The site on this target, a tRNA/helicase-type OB-fold nucleic acid binding protein from Pseudomonadota, posed a mixed chemical problem. Its strands and loops exposed valines and leucines next to acidic and basic side chains, so a binder had to cover greasy surface while accommodating the charges around it. All structures and binding outcomes here came from prediction, and none was measured.

Target sequence: MKKMLLGVALAGLLGLSGCDYLPFGFTPVKEIMTSPAQFEGKEVRVKGKVKDIVKVPLVDLKLYVLDDGSGEVTVVAGESLPAVNETVTVKGVVESMAIMGGESIGLRIKEKKRF

Starting binder, a 68-residue minibinder with three helices: GSRKERFFQIVFPIAFEKFFEKYEERRRAAGGEDEEEVEREFMREFRELMEFFYEMRQNGNFSAFLAQ

Predicted complex (target, then binder):
Amino acid sequence: MKKMLLGVALAGLLGLSGCDYLPFGFTPVKEIMTSPAQFEGKEVRVKGKVKDIVKVPLVDLKLYVLDDGSGEVTVVAGESLPAVNETVTVKGVVESMAIMGGESIGLRIKEKKRF
Amino acid sequence: GSRKERFFQIVFPIAFEKFFEKYEERRRAAGGEDEEEVEREFMREFRELMEFFYEMRQNGNFSAFLAQ
């Protein structure tokens, strides 16, 4: 009765929440963080809450931490910083300082647009 | 590690990457007489940036630094 149909319904719900391979879907931060080589240089859309912000002196560098419930990623902001606890959608390019043996160092998203 | 420590570990290398790039450009633009001045500025700003990160790591509340 419901075992197959319930399983399909749950899979369908999970599939909907994983719409990140659709043109308007969001990429879970966890996927980016666990597969850095696959995302390097790729444009992603991430939606999450701003946890921390910093403006670094002497260099034109503004960063924040974005938490989408699956993980946290550092975003290099453009001209402005969001507020802490603000929920934002970010379109940006995944970059790292180095990738060695499938691990990344300095993994971040370079913000192109924030909504 | 804590979220603050992981954030520091990511911000620190990115900031210094940008800092070194800034000074590579300034060295290329410097003439002979200006080269010593560029290096003095480099050392001063390097120290200032290191002090910023030392304080950031000690405080743990990064938002308070932006209020300044």

Changes are always to binder residues, and each variant was built on the best design so far and compared with it.

## Variant 1: R3F+E48L

R3, in helix 1, formed salt bridges with target D52 and E72 and touched target K51. E48, in helix 2, lay against target L58. In the predictions, R3F+E48L appeared to compromise binding, and it was dropped.

F3 rested on target V65 and E72, while L48 only grazed target L58. Binder K4 and F7 also lost contact with target D52. Fewer polar contacts may have contributed, but the two changes could not be separated.

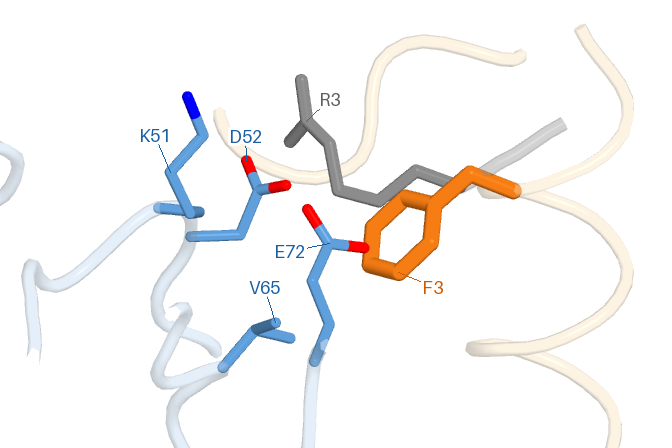
R3F beside target K51, D52, V65 and E72, with the old side chain gray, the new one orange and target residues blue. Each close-up shows one of several predicted models, with close polar atoms joined by dashes; the text follows the consensus of the predictions, so the two can differ.

## Variant 2: I14K+A15M

In helix 1, I14 packed against target L61 and R108, and A15 just reached target V56, V59 and L61. The predicted interface for I14K+A15M was far worse than that of the starting design, which was retained.

No reliable pose emerged, so the new contacts were unknown. Lysine may have been unwelcome between a leucine and a positive arginine, or methionine may have crowded the space alanine occupied.

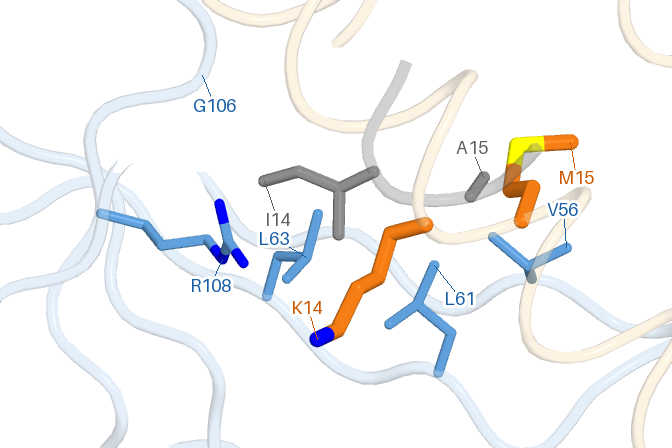
I14K+A15M among target V56, L61, L63 and R108.

## Variant 3: L49I+F52V

Both positions lay in helix 2. L49 brushed target V56, P57 and L58, while F52 covered target V54, V56 and P57. Introducing L49I+F52V gave a large decline in predicted binding, and neither change was kept.

I49 met target L58, but V52 found no lasting contact and the binder shifted. Valine was probably too short to replace a ring spanning three hydrophobic residues.

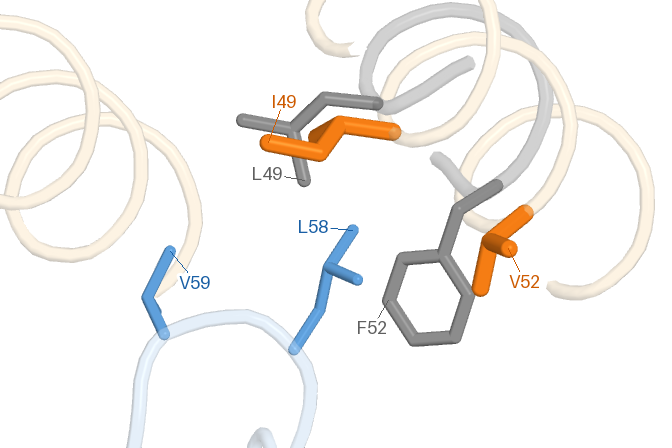
L49I+F52V near target L58 and V59.

## Variant 4: I10V+P13T+F52R

In helix 1, I10 sat on target T74 and G106, and P13 on target M97. F52 covered the target's V54, V56 and P57 patch. The modelled grip of the I10V+P13T+F52R variant loosened, so it was set aside.

V10 kept both partners, and T13 added target G106. R52 made no stable contact, and binder F53 left target V56. With the helix 1 contacts preserved, uncovering the hydrophobic patch seemed the likeliest cost.

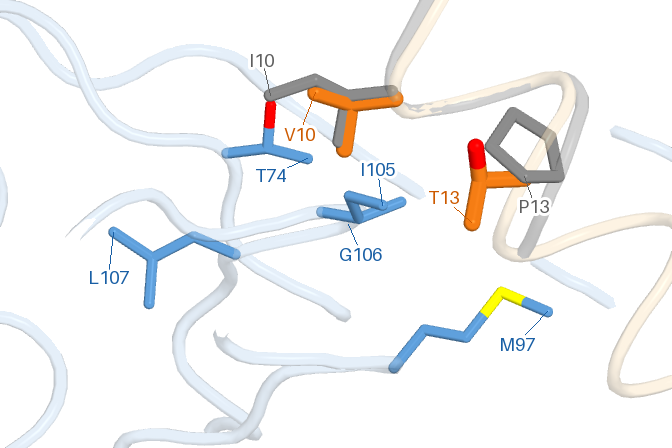
I10V+P13T beside target T74, M97 and G106.

## Variant 5: F19L+E48K+F53W

F19, in helix 1, touched target V59. In helix 2, E48 touched target L58 and F53 touched target V56. F19L+E48K+F53W appeared to compromise predicted binding severely and was discarded.

L19 and K48 kept their partners, but W53 lost target V56 and the pose moved. Tryptophan may have been too bulky there, although the charge reversal at binder position 48 could also have mattered.

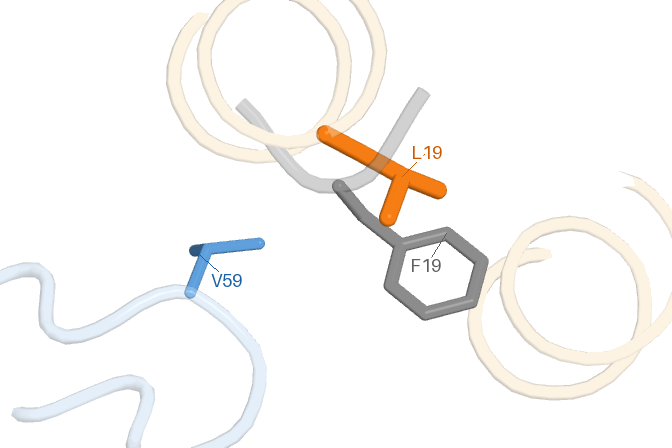
F19L next to target V59.

## Variant 6: I14M+F19L+F62W

I14 contacted target L61 and R108, F19 contacted target V59, and F62, in helix 3, lay on target D52. The computed interface for I14M+F19L+F62W was about equal to that of the starting design, which stayed in place.

M14 additionally reached target V76, L19 held on to target V59, and W62 had no consistent partner. Positions 14 and 19 of the binder seemed to tolerate other nonpolar side chains, though gains and losses may have cancelled.

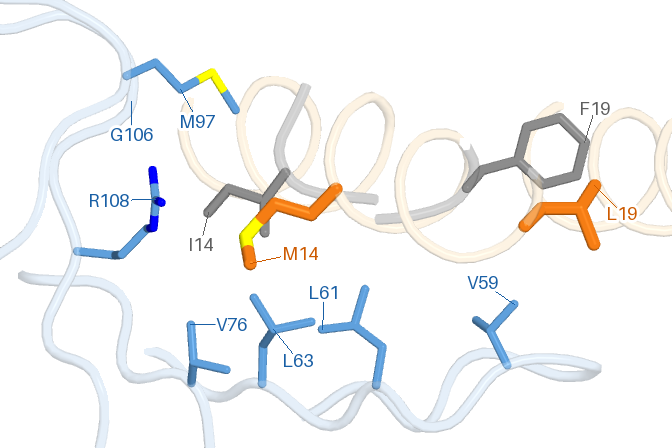
I14M+F19L with target V59, L61, V76 and R108.

## Variant 7: V11T+K18L+L66A

In helix 1, V11 packed against target V54 and L63, and K18 against target V59 and L61. L66, in helix 3, touched target I53 and V54. Introducing V11T+K18L+L66A improved predicted binding, and this became the best design so far.

T11 kept only target L63, L18 and A66 retained their predecessors' partners, and binder F7 gained target I53. Leucine plausibly suited two aliphatic neighbors better than a charged lysine did, but no change was tested alone.

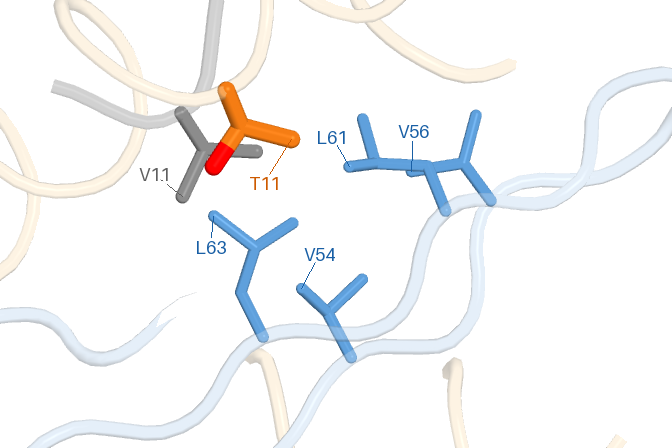
V11T among target V54, V56, L61 and L63.

## Variant 8: R3N+E48W+F52I

R3 paired with target D52 and E72 and touched target K51 and V65. E48 lay on target L58, and F52 on target V54, V56 and P57. The predicted grip of R3N+E48W+F52I loosened sharply, and the changes were abandoned.

The binder had no dependable pose from which to read contacts. Losing the ring at binder position 52 fitted the earlier declines, but that remained an inference.

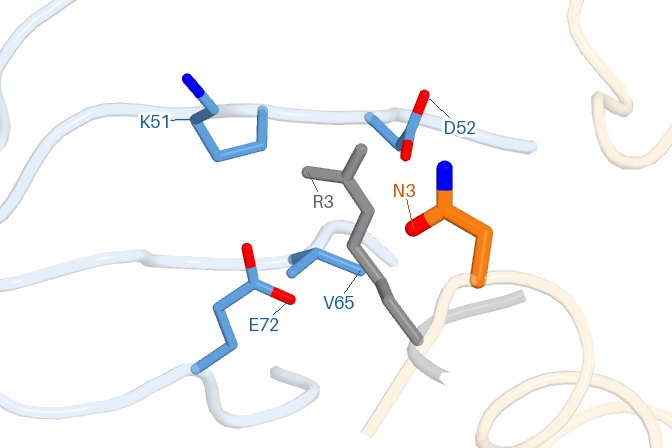
R3N with target K51, D52, V65 and E72.

## Variant 9: I10F+T11A+L18F

Along helix 1, I10 touched target T74 and G106, T11 touched target L63, and L18 touched target V59 and L61. In the model, I10F+T11A+L18F appeared to weaken binding, so it was not carried forward.

F10 contacted target M33 instead, leaving binder I14 to meet target T74 and G106. A11 hardly reached target L63, and F18 kept only target L61. The rings may have fitted this surface less well than branched aliphatic side chains.

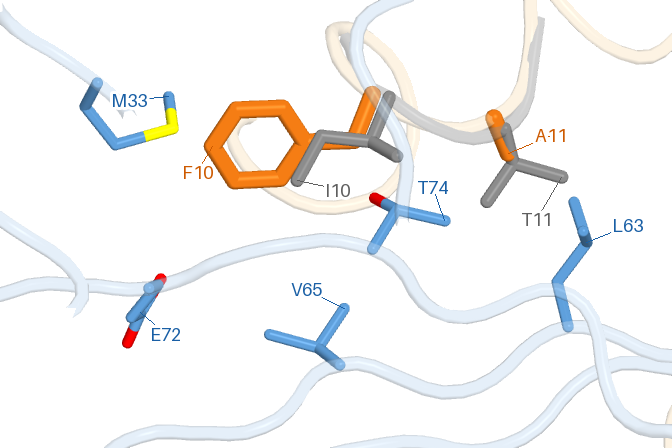
I10F+T11A near target M33, L63 and T74.

## Variant 10: R3K+L18E

R3 bridged target D52 and E72, and L18 rested on target V59 and L61. The modelled interface for R3K+L18E was worse than that of the best design so far, and both changes were dropped.

K3 paired only with target E72, and binder F52 lost target V54. E18 kept both neighbors, but this put a carboxylate against nonpolar side chains, where shedding water was probably costly.

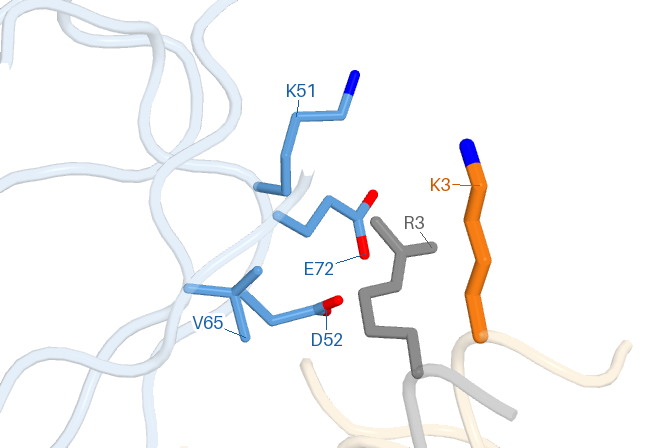
R3K beside target K51, D52, V65 and E72.

## Variant 11: F19H+F52W+F62Y

F19 by now only skimmed target V59. F52 covered target V54, V56 and P57, and F62 touched target D52. Introducing F19H+F52W+F62Y lowered predicted binding, and the variant was set aside.

H19 remained marginal, W52 kept target V56 and P57 but lost V54, and Y62 moved to target V54. This suggested that shape mattered at binder position 52, as well as aromatic character.

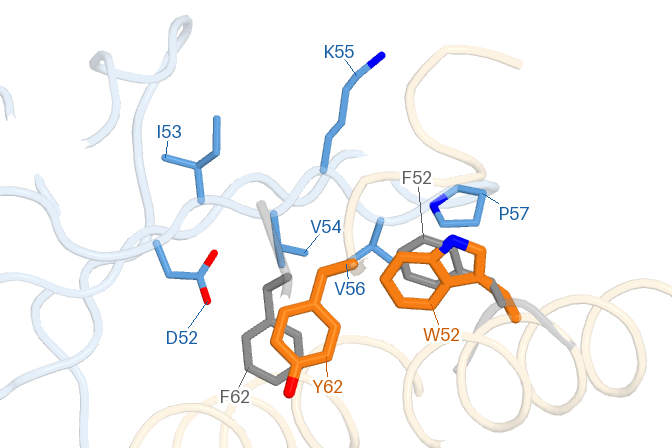
F52W+F62Y with target D52, V54, V56 and P57.

## Variant 12: I10R+E48I+F52T

I10 lay on target T74 and G106, E48 on target L58, and F52 on target V54, V56 and P57. The computed grip of I10R+E48I+F52T loosened greatly, and none of these changes was kept.

The pose shifted, with R10 just brushing target M33, I48 staying on target L58 and T52 reaching only target V56. Putting polar residues at two hydrophobic contact points probably unseated the binder.

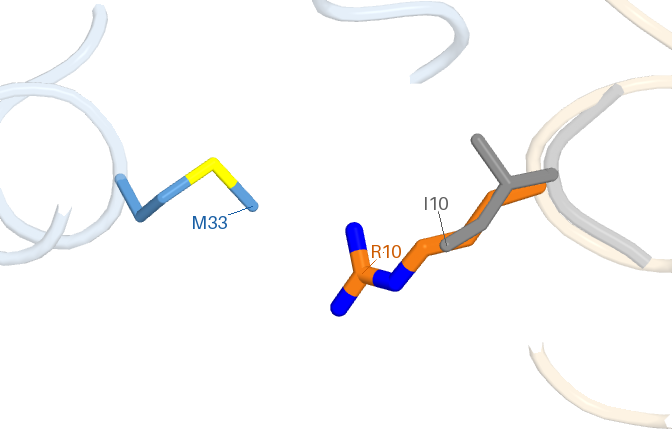
I10R near target M33.

## Variant 13: I14M+E45K+F52R

I14 contacted target L61 and R108. In helix 2, E45 touched target L58, and F52 covered target V54, V56 and P57. I14M+E45K+F52R was predicted to compromise binding heavily and was discarded.

M14 packed against target L61 and V76, but neither K45 nor R52 held a contact. Since I14M had been tolerated in variant 6, the helix 2 changes were the likelier cause.

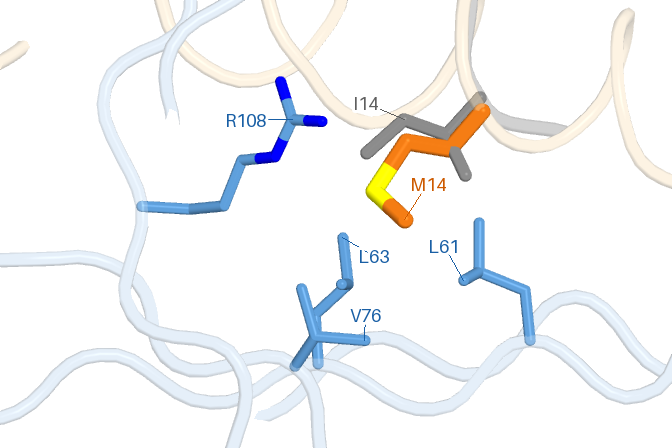
I14M among target L61, L63, V76 and R108.

## Variant 14: P13L+I14L

P13 touched target M97, and its neighbor I14 touched target L61 and R108. The predicted interface for P13L+I14L was better than that of variant 7, making it the best design so far.

L13 stayed on target M97, and L14 added M97 to its existing partners. Two leucines may have covered that methionine more fully. Removing proline, which lacks a backbone hydrogen-bond donor, may also have steadied helix 1.

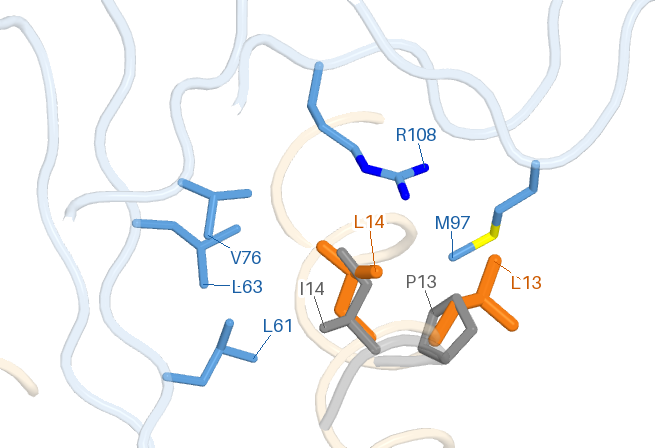
P13L+I14L beside target L61, M97 and R108.

## Variant 15: Q9R+F62Y

Q9, in helix 1, had no regular target partner, and F62 lay on target D52. Introducing Q9R+F62Y gave essentially no shift in predicted binding, so variant 14 was retained.

R9 likewise made no lasting contact, and Y62 stayed on target D52. The interface was largely unchanged, which probably explained the result.

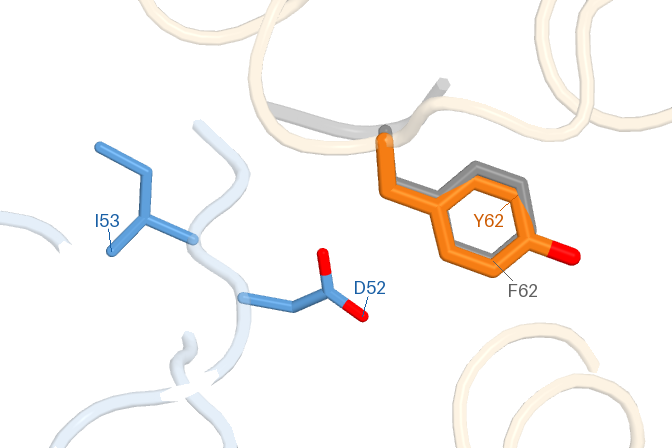
F62Y next to target D52 and I53.

## Variant 16: R3E+E17R

R3 formed salt bridges with target D52 and E72 and touched target V65. E17, in helix 1, no longer had a consistent partner. The modelled grip of R3E+E17R neither tightened nor loosened appreciably, and the changes were not adopted.

E3 sat near the like charge of target E72, and R17 near that of target R108. Binder R6 gained target M33, and binder I10 gained target R108. The contacts did not clearly explain this tolerance, but it suggested that the R3 salt bridges were dispensable.

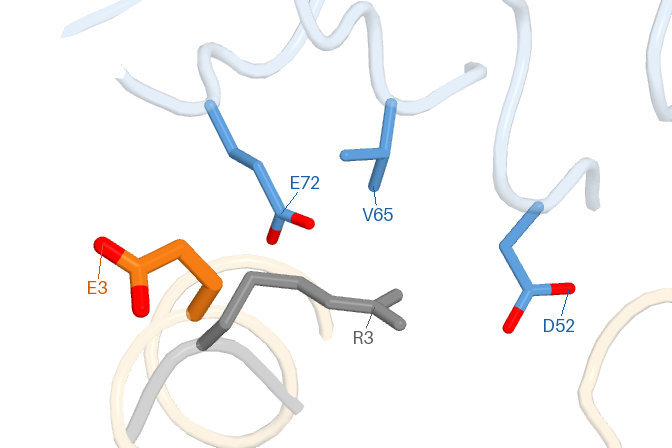
R3E beside target D52, V65 and E72.

## The resulting design

Variant 14 was the best overall, carrying V11T+P13L+I14L+K18L+L66A. It was predicted to bind better than the starting design, with a confidently modelled interface.

Final sequence: GSRKERFFQITFLLAFELFFEKYEERRRAAGGEDEEEVEREFMREFRELMEFFYEMRQNGNFSAFAAQ

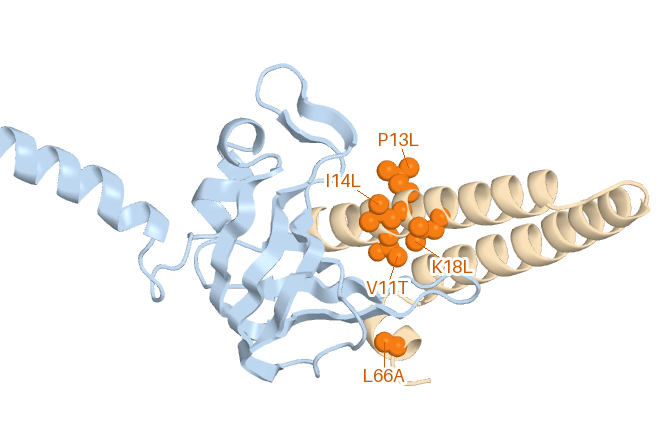
The whole final complex, with the target pale blue, the binder pale orange and side chains that differ from the start as orange spheres.

## What the target wanted

The predictions favored a mostly nonpolar face on helix 1. Binder F7, never varied, spanned target D52, V54, L63, Y64, V65 and T74. Branched aliphatic side chains suited the positions beyond it: I10 on target T74 and G106, L13 and L14 on target M97, and L14 and L18 on target L61. The smaller T11 and, in helix 3, A66 sufficed against target L63 and I53, respectively.

On helix 2, the predictions favored phenylalanine at position 52, over target V54, V56 and P57, with F53 alongside. Every variant replacing either fared worse, as did those replacing E45 or E48 beside target L58, although these always carried other changes.

The predictions argued against introducing charge at binder positions 10, 14, 18 and 52, and against shrinking or enlarging F52. Binder positions 3, 9, 17, 19 and 62 were more forgiving, and hydrophobic fit appeared to matter more than the peripheral salt bridges.